Mutating an antibody Fv against methionine--tRNA ligase

The target is methionine--tRNA ligase from the Microgenomates group, possibly just one domain of it.

Target sequence: METINFEDFNKIDLRVGEILTAEKIPQTENLLRLVVDFGKLGKKKVITGIFRWYKPEELVGKQAIFVFNLAPKEIRGELSEAMILTAEQADGSYVIIVPQKKSPPGAKVF

Starting Fv, with heavy (HC) and light (LC) chains each numbered sequentially: VH: QVQLVESGGGLVKPGGSLRLSCAASGFTFSHYDMTWIRQAPGQGLEWVSYIKAVNNGTYYADSVKGRFTISRDNAKNSLFLQMNSLRVEDTAVYYCARRDIDRGPDVWGQGTTVTVSS VL: DIQMTQSPSSLSASVGDRVTITCRASQSIEKSLNWYQQKPGKAPKLLIYAASLLFSGVPSRFSGSGSGTDFTLTISSLQPEDFATYYCQQKYNQPALTFGQGTRLEIK

Co-folded model of the target and the binder:
Amino acid sequence: METINFEDFNKIDLRVGEILTAEKIPQTENLLRLVVDFGKLGKKKVITGIFRWYKPEELVGKQAIFVFNLAPKEIRGELSEAMILTAEQADGSYVIIVPQKKSPPGAKVF
Amino acid sequence: QVQLVESGGGLVKPGGSLRLSCAASGFTFSHYDMTWIRQAPGQGLEWVSYIKAVNNGTYYADSVKGRFTISRDNAKNSLFLQMNSLRVEDTAVYYCARRDIDRGPDVWGQGTTVTVSS
Amino acid sequence: DIQMTQSPSSLSASVGDRVTITCRASQSIEKSLNWYQQKPGKAPKLLIYAASLLFSGVPSRFSGSGSGTDFTLTISSLQPEDFATYYCQQKYNQPALTFGQGTRLEIK
Repeated sequence: METINFEDFNKIDLRVGEILTAEKIPQTENLLRLVVDFGKLGKKKVITGIFRWYKPEELVGKQAIFVFNLAPKEIRGELSEAMILTAEQADGSYVIIVPQKKSPPGAKVF
Repeated sequence: QVQLVESGGGLVKPGGSLRLSCAASGFTFSHYDMTWIRQAPGQGLEWVSYIKAVNNGTYYADSVKGRFTISRDNAKNSLFLQMNSLRVEDTAVYYCARRDIDRGPDVWGQGTTVTVSS
Repeated sequence: DIQMTQSPSSLSASVGDRVTITCRASQSIEKSLNWYQQKPGKAPKLLIYAASLLFSGVPSRFSGSGSGTDFTLTISSLQPEDFATYYCQQKYNQPALTFGQGTRLEIK
């Protein structure tokens, strides 16, 4: 595994985002469409494959950590503009990463 | 058109090594997880190895752990499988496949044949 | 490991027949099951994902059903090009993928 220097880490813009809406994408197994509030930085659409472990209703209003400056990626005909951080569990499931205390949407994570 | 082309197969003695390559085209390679799957003669499909797009996480079937190494070069749109300490039971056609985030392995190459024989 | 068991191992049928192939998982995989078709000398092709969703370009005579441990692939009216080997595959327990042993569908 290659080590990185601090300059490489600084290329990644990590932010707290607040999930405003969440919807299961039709004709997919696990894809959710999120609209995420980053405060003064605006809103971004995020496509993520966590429906198996997170129902839309439990995500709305929840805060999580996102890679904010990810180049947009087309997934199933929709543009995903950021990425939600997850931790892979031993059983192959994923858990989202959340701030322990409520934070302003758009807060810098470092 | 999405395309995957494997190469590097051949005949090798037990204990030997081979390096397989998979050239990708027609899609943004760096956005997809990739996998190797093999099929022994007259047998079914067996997953071999998996590499993530995002964090270069690598995973191996128990039958190949410690002997095989998966890697990728996103600048060259290429996937690799380094196979060391080969055994007769590693004889198979080796396929590379891309893993769609929702569909799993959705596009496969044509395969390359590895024969391990005395 | 999640083991996948297909039934039958082989099957003879005529053009126009309705064909059913089953797949059982050793534990619940919800709907995380794919079906593949493989013709001799060729790579497998994805037919069905998420137990019942048709992959692009796959004829509507193919359908899949099931959830949990028991899954079915159905061909409603068999065509000459459908004679092949069919595999189920789970993708529930990432990163590992497990395939069934295959079902060979032959012309009667």

All structures and binding effects here are model predictions, and experiments might show otherwise.

Trial 1. The starting design is the first incumbent, or best design so far. Two mutations are made: Y to F at HC position 59, which hydrogen-bonds to target E88, and A to L at LC position 50, which rests against target E29. The pair is predicted to be very harmful, leaving no reliable binding pose. Loss of the hydroxyl or crowding by leucine could be responsible.

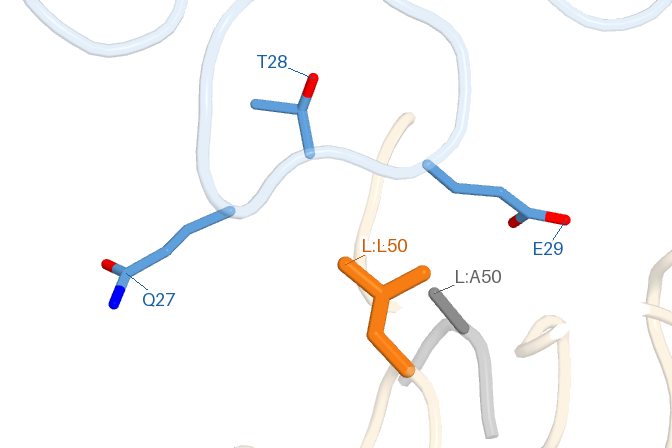
LC A to L at position 50 near target Q27, T28 and E29, with the old side chain gray, the new one orange and target residues blue. Throughout, dashed lines are the polar contacts of just the one model drawn; only those that persist from model to model count as bonds in the text.

Trial 2. The mutations are D to T at HC position 102 and K to R at LC position 91. HC D102, in CDR-H3, lies against target T28, E29 and L31, hydrogen-bonds to the backbone of E29 and N30, and forms a salt bridge with R76. LC K91 pairs with target E29. The prediction is strongly harmful, with no dependable pose. Arginine preserves its position's charge, so the lost aspartate is the likelier cause, though neither is tested alone.

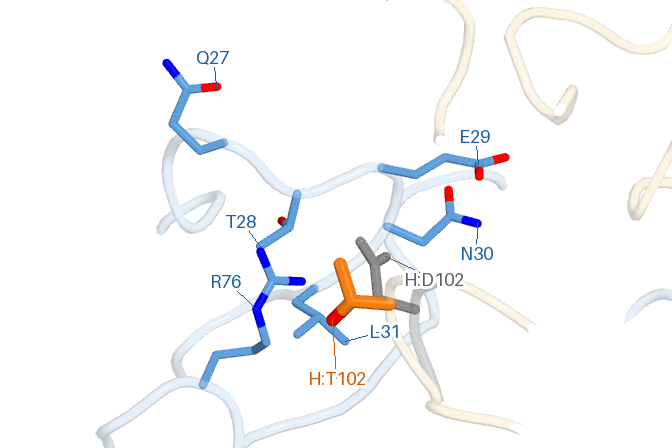
HC D to T at position 102, overlaid on the incumbent's pose, with target Q27 to L31 and R76.

Trial 3. L becomes I at LC position 53, a CDR-L2 residue touching target Q27 and T28. This is predicted to be harmless but is not adopted. Isoleucine covers the same residues, as expected of an isomer. Elsewhere, LC Q94 loses its hydrogen bond to target Y94 at no evident cost.

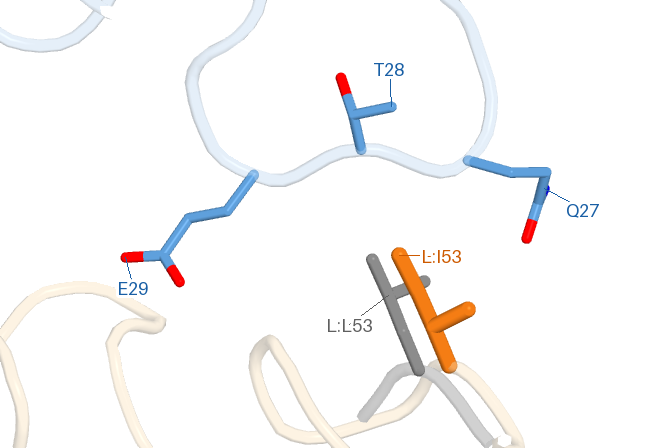
LC L to I at position 53, with target Q27, T28 and E29.

Trial 4. Y to F at HC position 59, the partner of target E88, is combined with N to D at LC position 93, which grazes target D91. Together they are predicted to be harmful. Neither new residue holds a steady contact, and LC Q94 again lets go of target Y94. Phenylalanine cannot hydrogen-bond to E88, and aspartate brings negative charge toward D91; either could explain the decline.

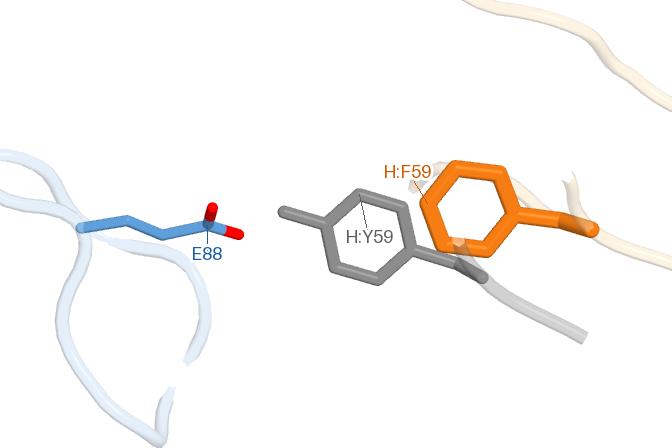
HC Y to F at position 59, with target E88.

Trial 5. LC position 93, at the fringe of target D91, now changes from N to R. The mutation is predicted to be harmless, and the incumbent stays. Despite its opposite charge, arginine only brushes D91, suggesting that this position is too peripheral to offer much. The bond from LC Q94 to target Y94 again disappears.

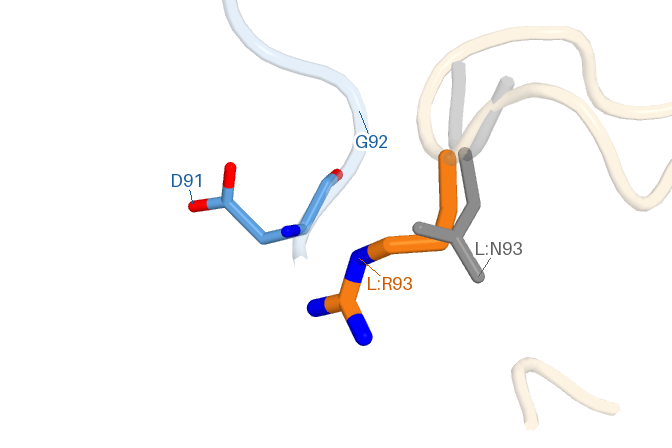
LC N to R at position 93, with target D91 and G92.

Trial 6. The mutations are H to W at HC position 31, which lies against target K73 and makes a backbone hydrogen bond to it, and L to F at LC position 53, beside target Q27 and T28. This pair is predicted to be helpful and becomes the incumbent. Both rings keep their predecessors' packing partners, although the hydrogen bond to K73 and that from LC Q94 to target Y94 are absent. Broader aromatic faces may bury more surface, but the credit cannot be divided.

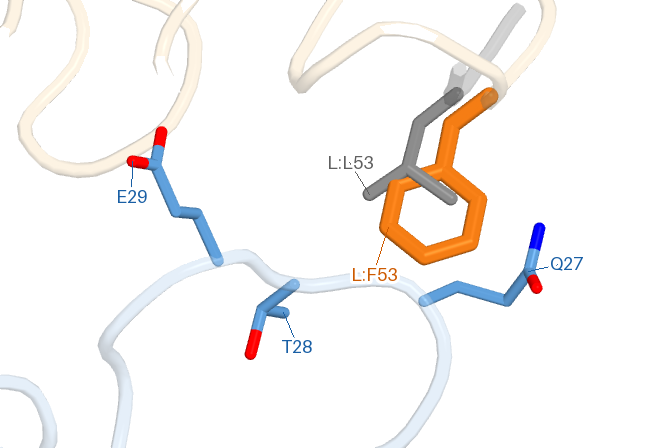
LC L to F at position 53, with target Q27, T28 and E29.

Trial 7. S becomes Y at LC position 32, where the serine hydrogen-bonds to target E29 and R52. The predicted effect is harmful. Tyrosine presses against target E29, N30 and R52 and bonds to N30, but the serine's bonds vanish, as does the salt bridge from LC E30 to target R52. The ring apparently disrupts a polar network worth more than the added packing.

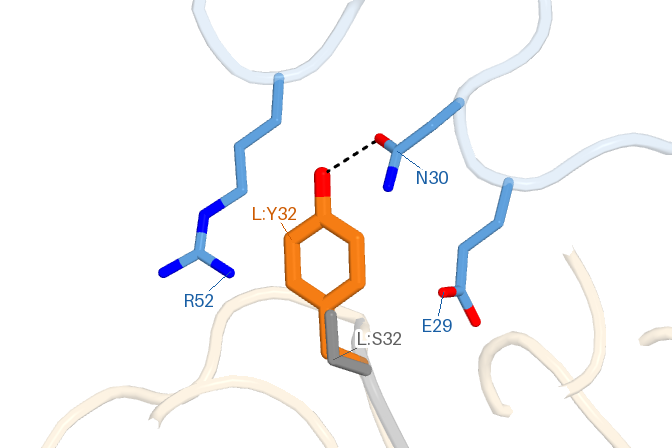
LC S to Y at position 32, with target E29, N30 and R52.

Trial 8. D to G at HC position 102, which grips the target's T28 to L31 loop and R76, accompanies F to W at LC position 53, on target Q27 and T28. The combination is predicted to be severely harmful, and no trustworthy pose emerges. Glycine removes the carboxylate and may loosen CDR-H3, while tryptophan may be too large.

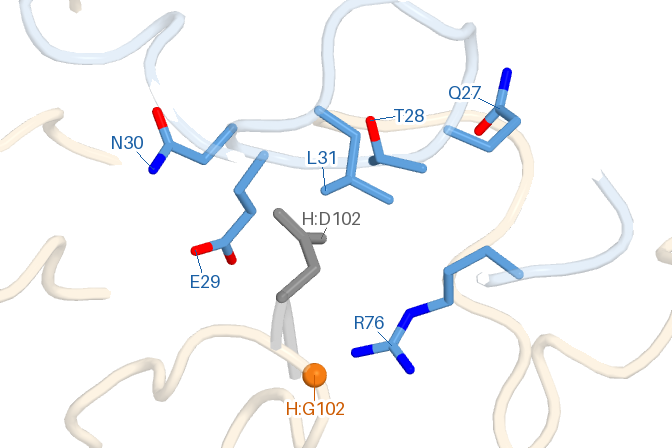
HC D to G at position 102, with target Q27 to L31 and R76.

Trial 9. Both mutations are in the HC: Y to F at position 59, which touches and bonds to target E88, and D to R at position 102, which holds the target loop and R76. They are predicted to be very harmful, and the pose becomes uncertain. Besides the lost hydroxyl, a long cation probably fits poorly where a short anion faced R76.

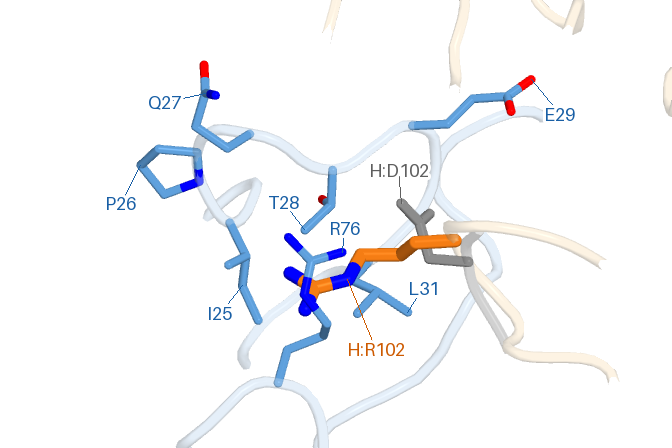
HC D to R at position 102, overlaid on the incumbent's pose, with target Q27, T28, E29, L31 and R76.

Trial 10. D to L at HC position 100, only lightly touching target R76, is paired with S to V at LC position 32, bonded to target E29 and R52. A strongly harmful effect is predicted, without a credible pose. Both mutations put hydrocarbon near charged target groups, plausibly depriving them of polar partners.

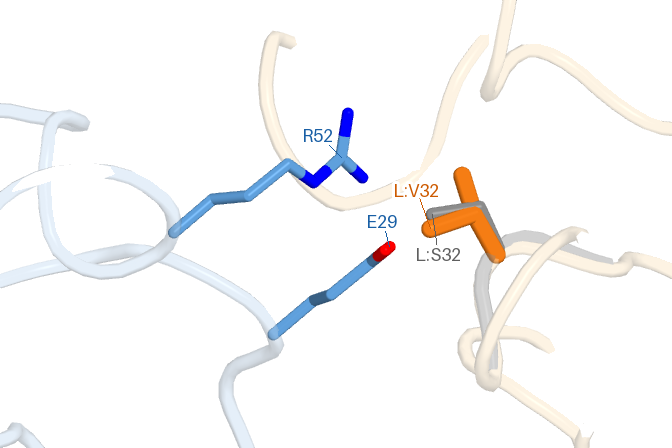
LC S to V at position 32, overlaid on the incumbent's pose, with target E29 and R52.

Trial 11. The mutations are D to N at HC position 102, against the target loop and R76, and S to K at LC position 32, between target E29 and R52. These are predicted to be very harmful, with no settled pose. Asparagine keeps the shape but not the charge, and lysine may crowd or repel R52. Their separate effects remain unknown.

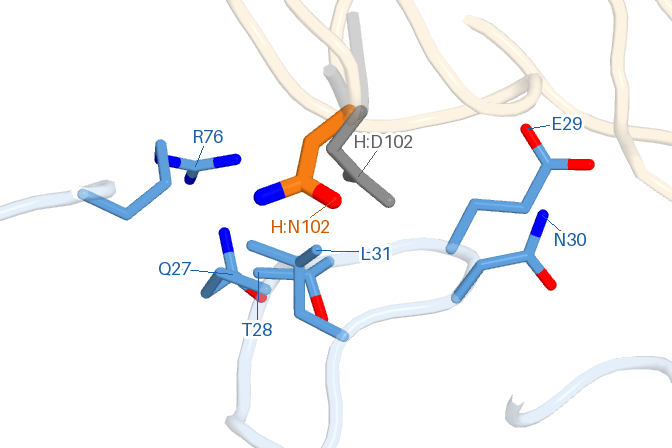
HC D to N at position 102, overlaid on the incumbent's pose, with target Q27 to L31 and R76.

Trial 12. R becomes W at HC position 103, where the arginine sits close to the like-charged target R76. The mutation is predicted to be helpful and joins the incumbent. Tryptophan lies against R76, probably replacing repulsion with favorable contact between a ring and a cation. The gain comes even though target R76 loses its bonds to HC D102 and LC Y49, and LC F53 leaves target T28.

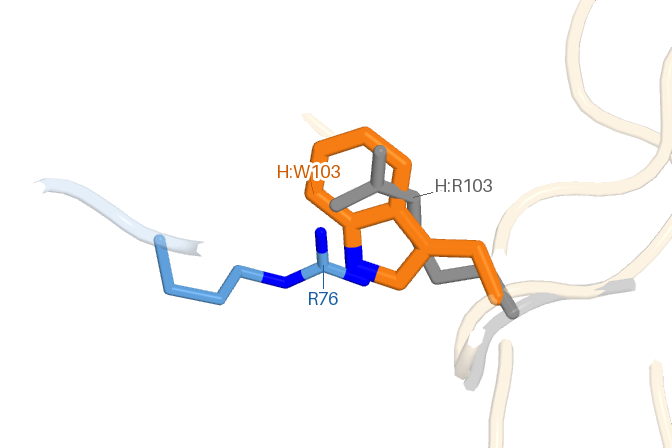
HC R to W at position 103, with target R76.

Trial 13. Q becomes R at LC position 94, which at this stage scarcely reaches target G92. The change is predicted to be harmless and is not retained. Arginine hydrogen-bonds to target Y94, but as in earlier trials, a bond between these positions seems to count for little.

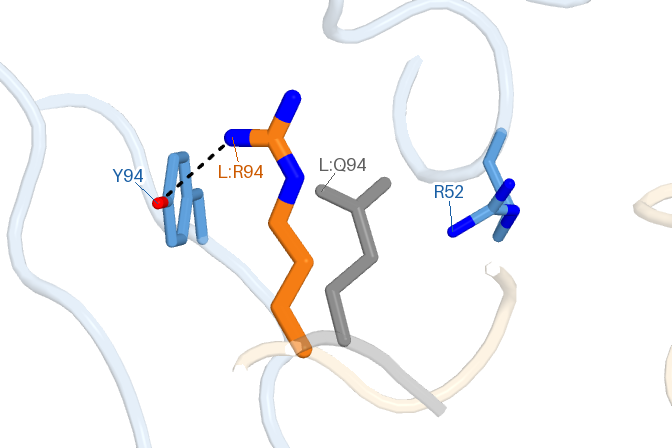
LC Q to R at position 94, with target R52 and Y94.

Trial 14. P becomes L at LC position 95, a CDR-L3 residue with no stable target contact. Predicted to be helpful, this mutation is carried forward. Leucine settles against target G92, and LC Q94 gains a hydrogen bond to that glycine's backbone, while LC S32 loses its bond to target R52. Leucine's reach, or the freedom gained by removing proline, may let the loop fit more closely.

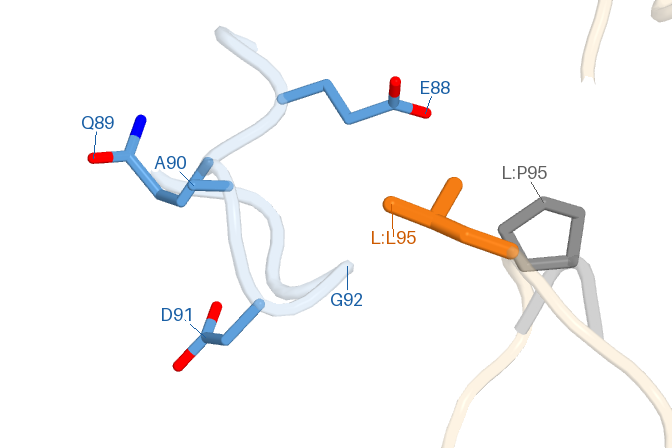
LC P to L at position 95, with target E88 to G92.

Trial 15. Q to R at LC position 94 is tried again, now that the glutamine touches target G92 and bonds to its backbone. It is predicted to be harmless, so glutamine stays. Arginine keeps the backbone bond, contacts target W53, bonds to target Y94 and forms a salt bridge with E88, while HC I101 slips off target I75. The contacts do not clearly explain why so much added interaction brings no gain.

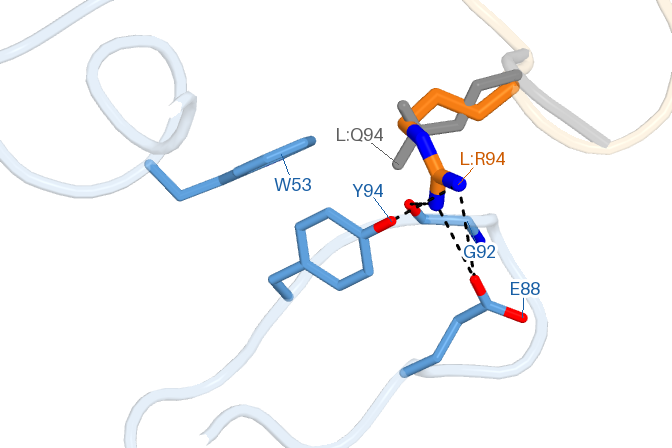
LC Q to R at position 94, with target W53, E88, G92 and Y94.

Trial 16. K becomes E at HC position 52, a CDR-H2 residue that forms a salt bridge with target E88 and a hydrogen bond with target Y94. This mutation alone is predicted to be severely harmful, leaving no reliable pose. Charge reversal most likely turns attraction to E88 into repulsion.

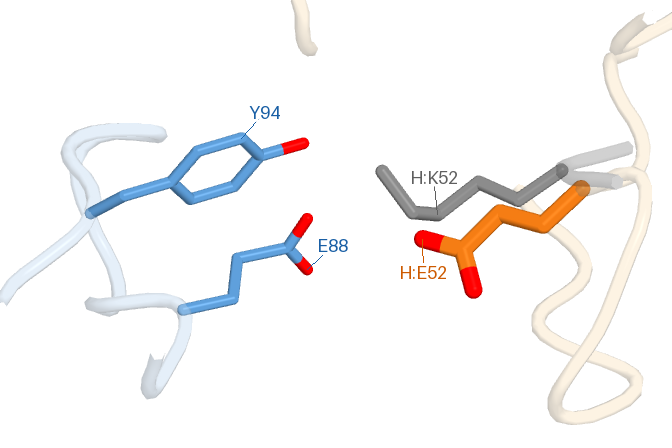
HC K to E at position 52, overlaid on the incumbent's pose, with target E88 and Y94.

Trial 17. Two LC mutations are made: S to I at position 32, hydrogen-bonded to target E29, and Y to D at framework position 49, bonded to the backbone of target Q27. The prediction is very harmful. Isoleucine touches target E29 and R52 without hydrogen bonding, and both LC D49 and HC D102 now sit near the like-charged E29. HC I101 also leaves target I75, and LC E30 leaves R52. Removing a donor from E29 while surrounding it with acids is the probable problem.

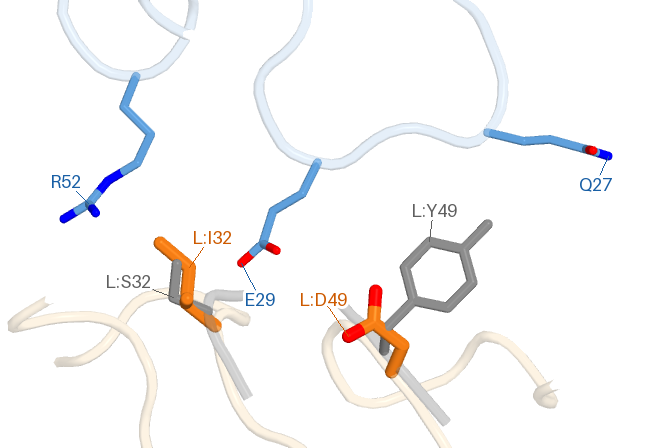
LC S to I at position 32 and Y to D at position 49, with target Q27, E29 and R52.

Trial 18. Y becomes R at HC position 59, where tyrosine touches and hydrogen-bonds to target E88. This is predicted to be harmless, and the incumbent is unchanged. Arginine forms a salt bridge with E88, suggesting that either polar partner serves, whereas phenylalanine offers no such bond.

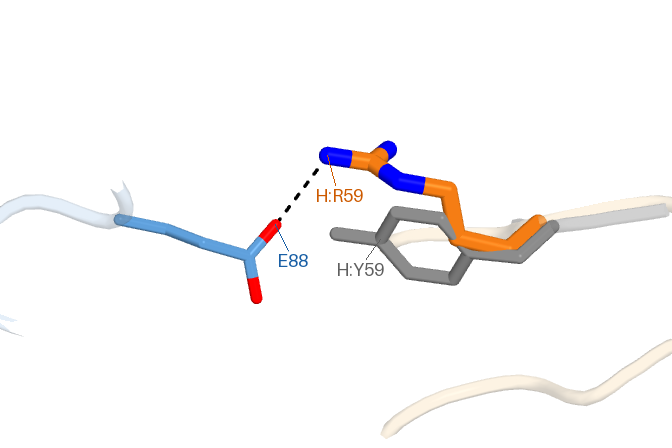
HC Y to R at position 59, with target E88.

The best design is the incumbent from trial 14, predicted to be far better than the start and to have a well-defined interface. It carries H to W at HC position 31, R to W at HC position 103, L to F at LC position 53 and P to L at LC position 95.

Final sequence: VH: QVQLVESGGGLVKPGGSLRLSCAASGFTFSWYDMTWIRQAPGQGLEWVSYIKAVNNGTYYADSVKGRFTISRDNAKNSLFLQMNSLRVEDTAVYYCARRDIDWGPDVWGQGTTVTVSS VL: DIQMTQSPSSLSASVGDRVTITCRASQSIEKSLNWYQQKPGKAPKLLIYAASFLFSGVPSRFSGSGSGTDFTLTISSLQPEDFATYYCQQKYNQLALTFGQGTRLEIK

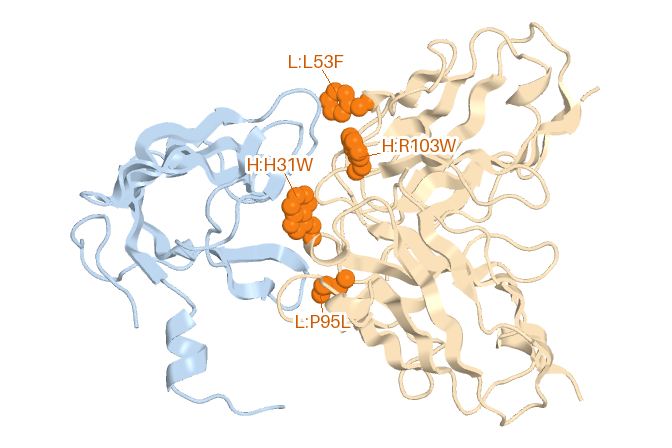
The final complex, with the target pale blue, the binder pale orange and the mutated side chains as orange spheres.

The predictions favor a polar core matched to the target's acids. Target E88 wants a cation at HC position 52 and a donor, Y or R, at HC position 59. Target E29 is served by LC K91 and the small hydroxyl of LC S32, with LC Y49 bonding to the nearby Q27 backbone. HC D102 holds the target's T28 to L31 loop; every design replacing it fares much worse, although each carries a second mutation.

Around this core, the predictions favor aromatic or hydrophobic side chains: HC W103 on target R76, which also pairs with HC D100 in the final model; LC L95 on target G92; and, supported only as a pair, HC W31 on target K73 and E74 with LC F53 on target Q27. They disfavor acids near target E88 or E29, a cation beside target R76, and bulk at LC position 32. Arginine at LC position 93 or 94 brings no predicted benefit, even when it adds contacts.